Designing a minibinder against polymerase delta-interacting protein 2

The starting design is a 66-residue minibinder with four helices, modelled against the strands, loops and a short helix of flatworm (Platyhelminthes) polymerase delta-interacting protein 2. Every structure and binding effect here is predicted by computer, and none is measured in a laboratory.

Target sequence, possibly a single domain: MTEGIRTTTVPFFMGRRLVVGERPEKYIRYWRYLIRLENLSSERVQLRERFWKVFSITGSLESVRGKGVVGMQPILAEDSPIFQYHSHVQVPVPWAHMWGSLRFERPNGSSFDVKIPSFPLCDRAYWSGNGNKPKEKVK

Starting binder: MSFEEELSEEELDELDRQAVEAAMRGDIERATRIRKRLFRGLGPERARAQYRENPELKEIHERYAQ

Predicted structure:
Amino acid sequence: MTEGIRTTTVPFFMGRRLVVGERPEKYIRYWRYLIRLENLSSERVQLRERFWKVFSITGSLESVRGKGVVGMQPILAEDSPIFQYHSHVQVPVPWAHMWGSLRFERPNGSSFDVKIPSFPLCDRAYWSGNGNKPKEKVK
Amino acid sequence: MSFEEELSEEELDELDRQAVEAAMRGDIERATRIRKRLFRGLGPERARAQYRENPELKEIHERYAQ
């Protein structure tokens, strides 16, 4: 929680697909994630920017910066304190993490960053050795 | 290819958490060092599965498992 803004993040694994036509061939994994923002303060604030980091098992650290979220710059106020959205991300690895921050602006023009804790983009089948792992036929 | 002693899922999860925390602080050298330890502890089956799906991981794995 930052400055009275509570955040909730829920990732959903949507599957993997082989990227056809590239050499070498590789899988891309698709994720959706839900983000819920709740203003528990009495202060009217407006979401202005997003900052994301995606850290892969390869050690690659990618950054994304942009205005708003899902094409919007929502206002969170006492009479409308909740904004919830979902988005997508794709990663070319079976294991990654995502985190970042959202910049909010107060009516007086000052701003503050709300931290989004890391959430996993992790295909457990390749970590645990069960689940969605390709299996040899038994029989 | 050679591996150090294969780590349990719990040990791999802890190393992964530590690498993420280091990366979040901007300490990329530490994050990289922890990732090297993680790769060395995967064991051959996990490494082969990752390589099969994402071939660029083979070069990283071979570099780290030396």
């Amino acid at each position: 929680m930052t400055e009275g803004i509570r955040t909730t993040t829920v990732p959903f694994f949507m599957g993997r697909r082989l990227v056809v036509g590239e050499r070498p061939e590789k899988y891309i994994r698709y994720w959706r994630y839900l983000i819920r923002l709740e203003n528990l303060s009495s202060e009217r604030v407006q979401l202005r920017e997003r900052f994301w980091k995606v850290f892969s098992i390869t050690g690659s650290l990618e950054s994304v910066r942009g205005k708003g979220v899902v094409g919007m710059q929502p206002i969170l106020a006492e009479d409308s304190p909740i904004f919830q959205y979902h988005s997508h991300v794709q990663v070319p690895v079976p294991w990654a993490h995502m985190w970042g921050s959202l910049r909010f602006e107060r009516p007086n023009g000052s701003s503050f960053d709300v931290k989004i804790p890391s959430f996993p983009l992790c295909d457990r089948a390749y970590w645990s050795g069960n689940g969605n792992k390709p299996k040899e036929k038994v029989k | 290819m050679s591996f150090e002693e294969e780590l349990s899922e719990e040990e791999l999860d802890e190393l992964d958490r530590q690498a993420v925390e280091a990366a979040m602080r901007g300490d990329i050298e530490r994050a990289t060092r922890i990732r090297k330890r993680l790769f060395r502890g995967l064991g051959p089956e996990r490494a082969r599965a990752q390589y099969r799906e994402n071939p660029e991981l083979k070069e990283i794995h071979e570099r780290y498992a030396q």

The binder's first helix lies across the target's aromatic Phe55, Trp95, His97, Trp99 and Trp127. The second meets target Phe55, Ile57 and Trp127, the third reaches target Arg16, Arg29 and Tyr126, and the fourth rests on target Pro24, Ile57 and Thr58. Each step makes substitutions in the template, the best design so far. Residues belong to the binder unless marked as the target's.

Problem: Phe39 in helix 2 rests on target Ile57, while in helix 3 Ala49 grazes target Tyr126 and Arg52 has no lasting contact. What do Phe39Trp, Ala49Phe and Arg52Ala do?

Solution: They are predicted to be tolerated, with no clear gain, so the template stays. Trp39 adds a hydrogen bond to the backbone of target Ile57, and Phe49 lies against target Tyr126 and Gly131. These extra contacts do not explain the flat result.

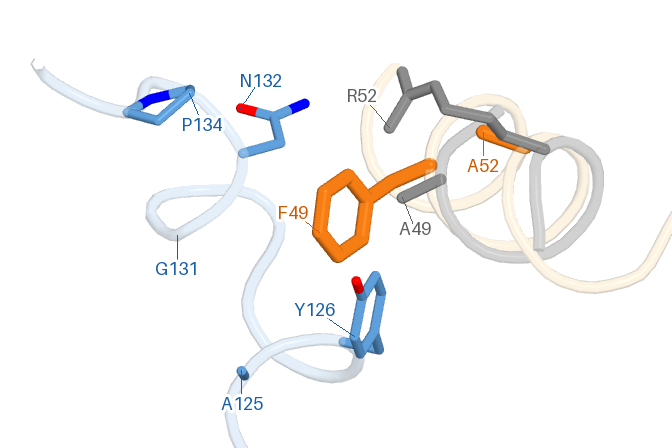
Ala49Phe and Arg52Ala, with old side chains gray, new ones orange, and target residues including Tyr126 and Gly131 blue. Each close-up shows one of several predicted models, with close polar atoms joined by dashes; only those that persist from model to model count as bonds in the text.

Problem: Met24 in helix 1 covers target Trp99, Lys36 has no regular target partner, and loop residue Asn54 hydrogen-bonds to the backbone of target Pro92. How do Met24Arg, Lys36Met and Asn54Asp fare?

Solution: The variant underperforms badly in silico and cannot be placed reliably. Aspartate cannot donate a hydrogen bond as asparagine does, which may contribute.

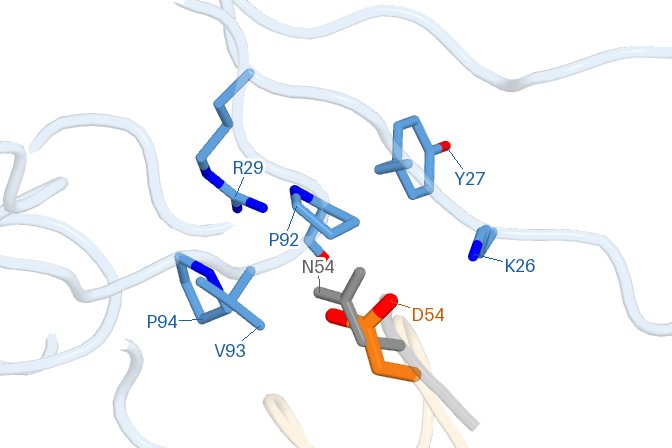
Asn54Asp, overlaid on the template's pose, near target Arg29 and Pro92.

Problem: Asp16 in helix 1 hydrogen-bonds to target Trp95 and His97, while Arg35 and Phe39 in helix 2 touch target Phe55 and Ile57 respectively. What follows from Asp16Asn, Arg35Glu and Phe39Tyr?

Solution: Predicted binding is sharply diminished, and no dependable arrangement emerges. The charge reversal at 35 is one suspect, though it is not tested alone.

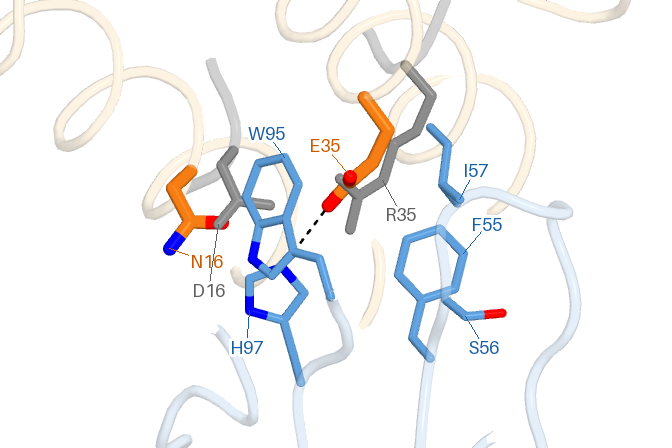
Arg35Glu and Asp16Asn with target Phe55, Trp95 and His97.

Problem: Ala19 brushes target Phe55, Arg35 leans on it, and Glu56 makes no consistent contact. What about Ala19Asp, Arg35Gln and Glu56Arg?

Solution: The set is predicted to be very damaging, leaving the binder's position uncertain. A carboxylate at 19 may be poorly suited to a spot beside a nonpolar ring.

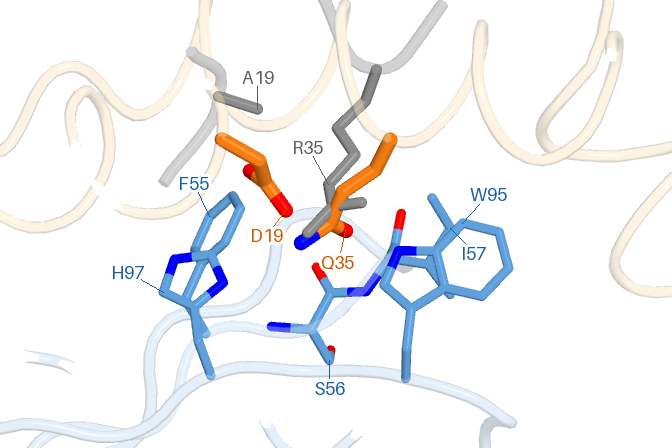
Arg35Gln and Ala19Asp with target Phe55 and Ile57.

Problem: Val20 sits among target Phe55, His97 and Trp99, Glu53 forms salt bridges with target Arg16 and Arg29, and Pro55 meets target Pro24. What happens with Val20Gln, Glu53Gln and Pro55Gln?

Solution: This design greatly underperforms in silico, with no trustworthy pose. Glutamine makes two nonpolar contact points polar and removes the charge at 53, any of which could matter.

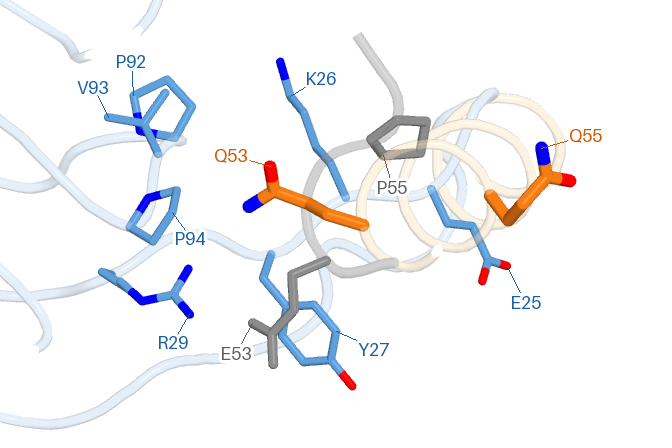
Glu53Gln and Pro55Gln, overlaid on the template's pose, near target Tyr27 and Arg29.

Problem: Glu9 in helix 1 touches target Ser128, Asp16 bonds to target Trp95 and His97, and Gln50 in helix 3 skims target Ile57, Pro94, Tyr126 and Trp127. What do Glu9Asp, Asp16Ser and Gln50Leu bring?

Solution: They are predicted to boost binding greatly, and this variant becomes the template. Ser16 hydrogen-bonds to and rests against target Trp95, Leu50 settles on target Pro94 and Tyr126, and Asp9 makes only glancing contacts. Arg35 gains hydrogen bonds to the backbone of target Ile57 and Thr58, while some contacts with target Trp127 disappear. Leucine plausibly suits the nonpolar rings, and serine may fit beside tryptophan more easily than a charged group, but the credit cannot be divided.

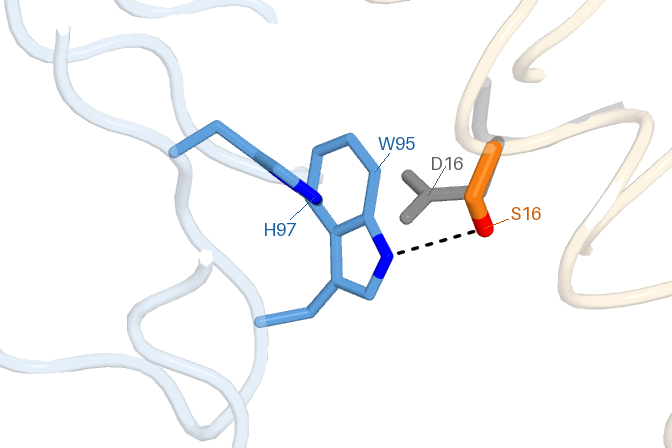
Asp16Ser with target Trp95 and His97.

Problem: Met24 lies on target Trp99, Phe39 on target Ile57, and Leu50 on target Pro94 and Tyr126. How do Met24Trp, Phe39Val and Leu50Val compare?

Solution: They are predicted to be severely damaging, and the complex is no longer well defined. All three remain hydrophobic, so shape is the likely issue: tryptophan may crowd its site while the valines fall short.

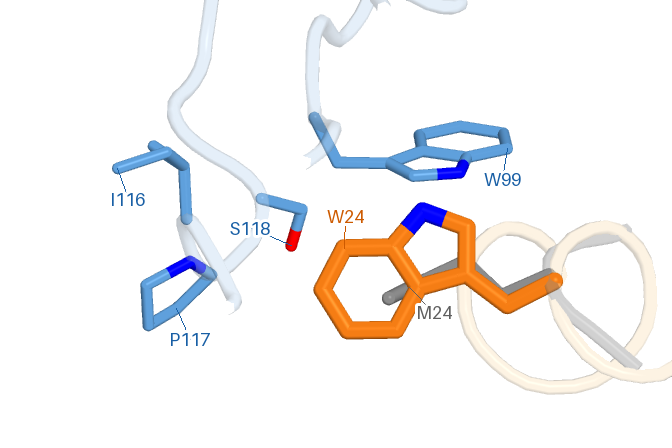
Met24Trp, overlaid on the template's pose, near target Trp99 and Ser118.

Problem: Leu12 grazes target Trp127, Glu53 pairs with target Arg16 and contacts target Tyr27 and Tyr126, and Glu56 brushes target Thr58. What comes of Leu12Ile, Glu53Asp and Glu56Asp?

Solution: Modelled binding diminishes steeply. Ile12 meets target Trp127 and Ser128, and Asp56 meets target Lys26. Asp53 keeps target Arg16 and Tyr126 but loses Tyr27, and Val20 leaves target Trp95. Shorter reach at 53 may matter, though the contacts hardly explain so large a drop.

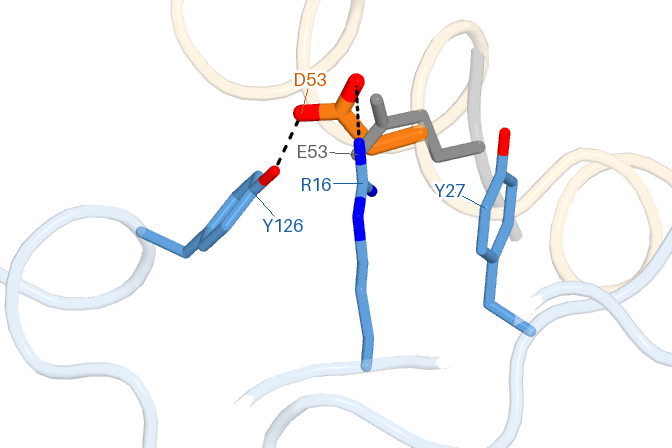
Glu53Asp with target Arg16, Tyr27 and Tyr126.

Problem: Ala23 sits against target Phe55, Leu42 against target Trp127, and Ala49 just reaches target Tyr126. What is the effect of Ala23Lys, Leu42Ala and Ala49Pro?

Solution: The variant underperforms heavily in silico and finds no convincing placement. Lysine may not fit at 23, alanine removes nonpolar surface, and proline probably distorts helix 3.

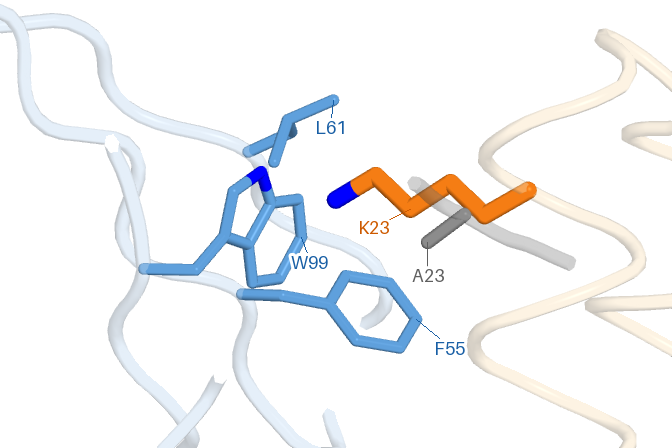
Ala23Lys, overlaid on the template's pose, near target Phe55 and Trp99.

Problem: Arg35 lies along target Phe55, Ile57 and Gly59 and bonds to the nearby backbone, while Leu12 and Glu56 skim target Trp127 and Thr58 respectively. What do Leu12Tyr, Arg35Phe and Glu56Gln change?

Solution: They are predicted to diminish binding greatly. The binder shifts, and Tyr12 hydrogen-bonds to target Trp95 while Ser16 loses that bond. Phe35 contacts target Phe55, Ile57 and Trp95, but its ring cannot replace arginine's hydrogen bonds, a likely cost.

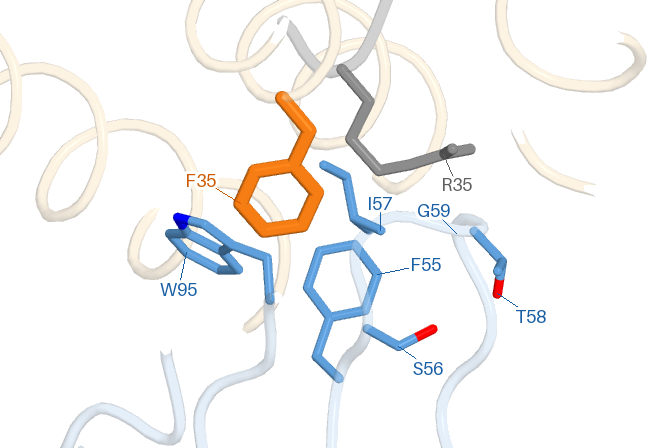
Arg35Phe with target Phe55, Ile57, Thr58 and Trp95.

Problem: Asp13 currently has no stable target partner, Arg35 holds the backbone of target Ile57 and Thr58, and Phe39 touches target Ile57. Where do Asp13Ser, Arg35Trp and Phe39Tyr lead?

Solution: The combination is predicted to be highly damaging, and its pose is unresolved. A rigid tryptophan probably cannot reproduce arginine's reach and bonding.

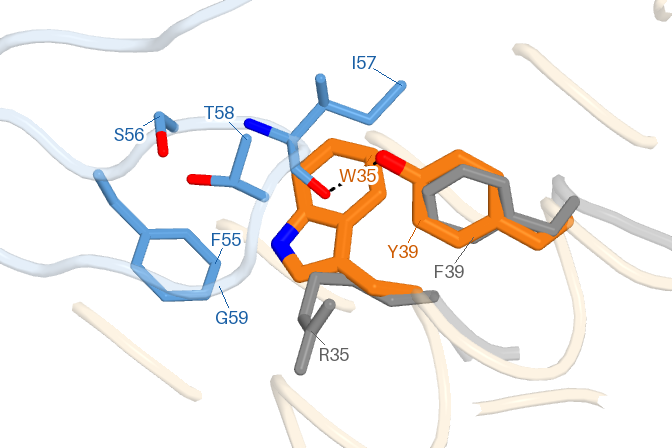
Arg35Trp and Phe39Tyr with target Phe55, Ile57 and Thr58.

Problem: Leu38 brushes target Ile57, Phe39 rests on it, and Asn54 now bonds to target Arg29 and touches target Pro94. How do Leu38Phe, Phe39Leu and Asn54Tyr perform?

Solution: They underperform by a wide margin in silico. Phe38 reaches target Ile57 and Trp95, but Leu39 loses contact and Tyr54 only lies against target Val93. Hydrogen bonds from Arg35 to target Thr58 and from Glu53 to target Tyr126 also vanish, suggesting that new packing does not repay the lost polar contacts.

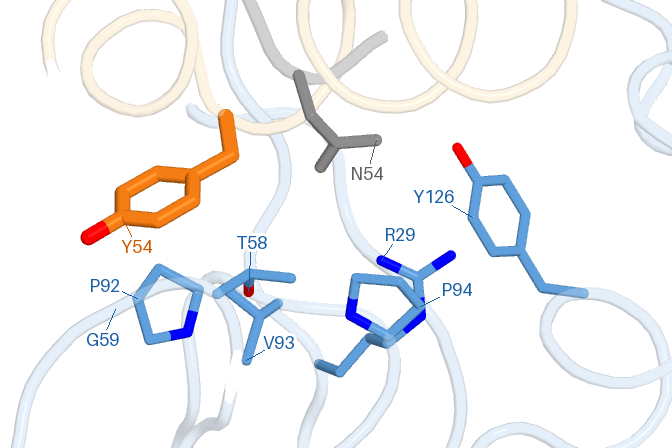
Asn54Tyr with target Arg29, Val93 and Pro94.

Problem: Asp9 skims target Ser128, Gly129 and Asn130, Ile28 in helix 2 makes no lasting contact, and Phe39 rests on target Ile57. What about Asp9Glu, Ile28Arg and Phe39Tyr?

Solution: They are predicted to be advantageous, and all three enter the template. The restored Glu9 forms a salt bridge with target Arg124, while Arg28 has no regular target partner. Tyr39 stays on target Ile57 and adds a hydrogen bond to its backbone. Glutamate's length and tyrosine's hydroxyl are plausible contributors, though neither is isolated. The earlier losses involving Phe39Tyr may therefore reflect its companion substitutions.

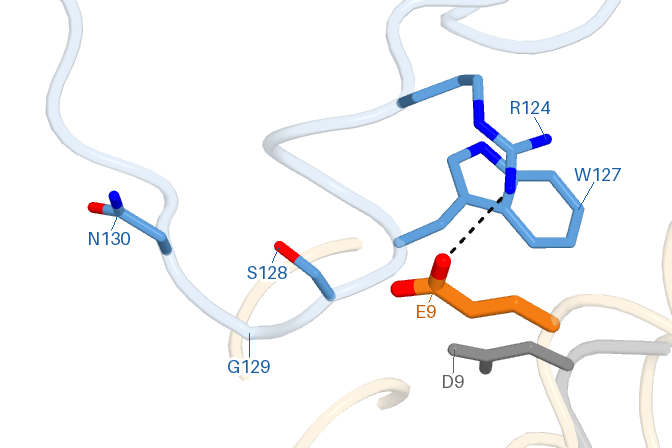
Asp9Glu with target Arg124, Trp127 and Ser128.

Problem: Ser16 bonds to target Trp95, Arg35 to the backbone of target Ile57 and Thr58, and Tyr39 to that of target Ile57. What follows from Ser16Asn, Arg35Asn and Tyr39Ile?

Solution: Computed binding is much diminished. Asn16 bonds to target His97 instead, Asn35 retains only target Ile57, and Ile39 scarcely reaches that residue. The shorter side chains at 35 and 39 probably loosen the hold on this target loop.

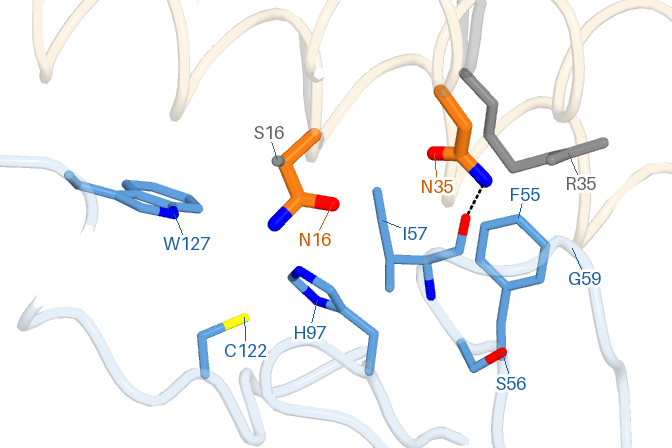
Arg35Asn and Ser16Asn with target Ile57, His97 and Trp127.

Problem: Leu12 now rests on target Trp127, Ala19 grazes target Phe55, and Tyr39 holds target Ile57. What happens with Leu12Ile, Ala19Val and Tyr39Arg?

Solution: This step is predicted to be very damaging. The binder moves, with Ile12 on target Trp95, Val19 on target Phe55 and Arg39 bonded to the backbone of target Thr58. Leu50 loses target Tyr126, and Asn54 loses target Arg29 and Pro94, so the new contacts seem to come at the expense of distant ones.

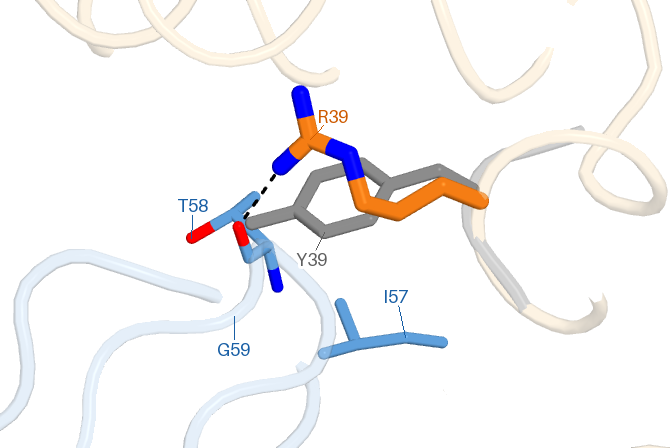
Tyr39Arg near target Ile57 and Thr58, with the template overlaid on the new pose.

Problem: Asp13 now pairs with target Arg124, Leu50 covers target Pro94 and Tyr126, and Glu53 bridges target Arg16 and Arg29. How do Asp13Glu, Leu50Tyr and Glu53His fare?

Solution: The variant underperforms in silico. Glu13 keeps its salt bridge, and Tyr50 keeps leucine's partners while adding target Trp127. His53 lies against target Leu18, Glu25, Lys26 and Tyr27, bonding backbone to backbone with the last. Losing the salt bridges at 53 probably outweighs these additions.

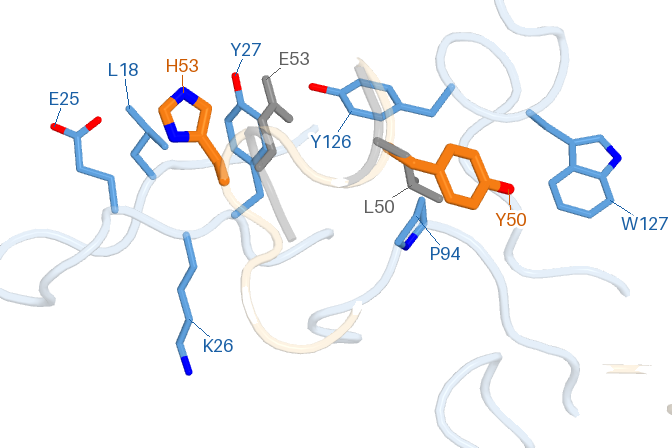
Glu53His and Leu50Tyr with target Tyr27, Pro94 and Tyr126.

Problem: Arg35 bonds to the backbone of target Ile57 and Thr58, Leu38 touches target Ile57, and Glu53 pairs with target Arg16 and Arg29. What do Arg35Leu, Leu38Ile and Glu53Arg do?

Solution: They are predicted to diminish binding severely. Leu35 touches target Phe55 and Ile57 without hydrogen bonds, Ile38 meets target Trp127, and Arg53 only brushes target Arg16. Ser16 also loses its bond to target Trp95. Repulsion between arginines and the missing hydrogen bonds are likely causes.

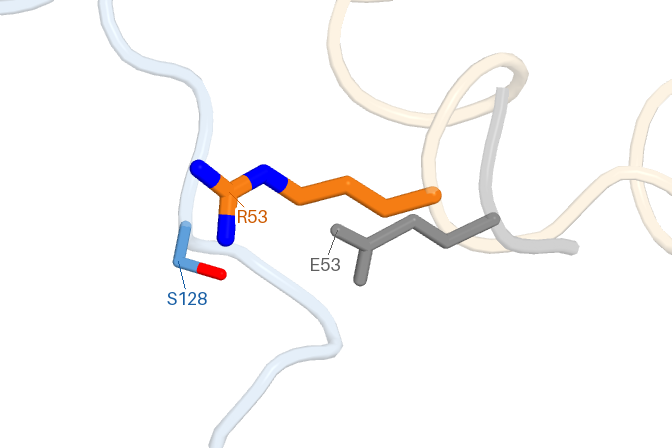
Glu53Arg with target Ser128, the template overlaid on the new pose.

The best design comes from the step combining Asp9Glu, Ile28Arg and Phe39Tyr, and it far outperforms the start in silico. Because position 9 returns to glutamate, its net substitutions are Asp16Ser, Ile28Arg, Phe39Tyr and Gln50Leu.

Final binder: MSFEEELSEEELDELSRQAVEAAMRGDRERATRIRKRLYRGLGPERARALYRENPELKEIHERYAQ

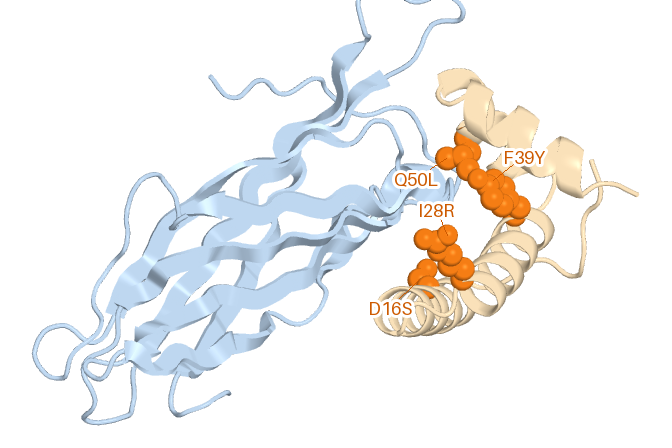
The final complex, with the target pale blue, the binder pale orange, and side chains that differ from the start as orange spheres.

What does this target want? Substitutions always come in groups here, so individual preferences are inferences. The predictions favor a small polar serine at 16 beside target Trp95, with nonpolar Val20, Ala23 and Met24 over target Phe55, His97 and Trp99. They favor leucine at 50 against target Pro94 and Tyr126, and keeping leucines at 12 and 42 on target Trp127. At the target's Ile57 and Thr58 loop, they favor side chains that both pack and hydrogen-bond to backbone: arginine at 35 and tyrosine at 39.

Around that core, the predictions favor acids at 9 and 13 facing target Arg124, glutamate at 53 facing target Arg16 and Arg29, and asparagine at 54. They argue against replacing Arg35 or Glu53, shrinking the aromatic residue at 39, placing charges at 19, 23 or 24, and putting proline into helix 3.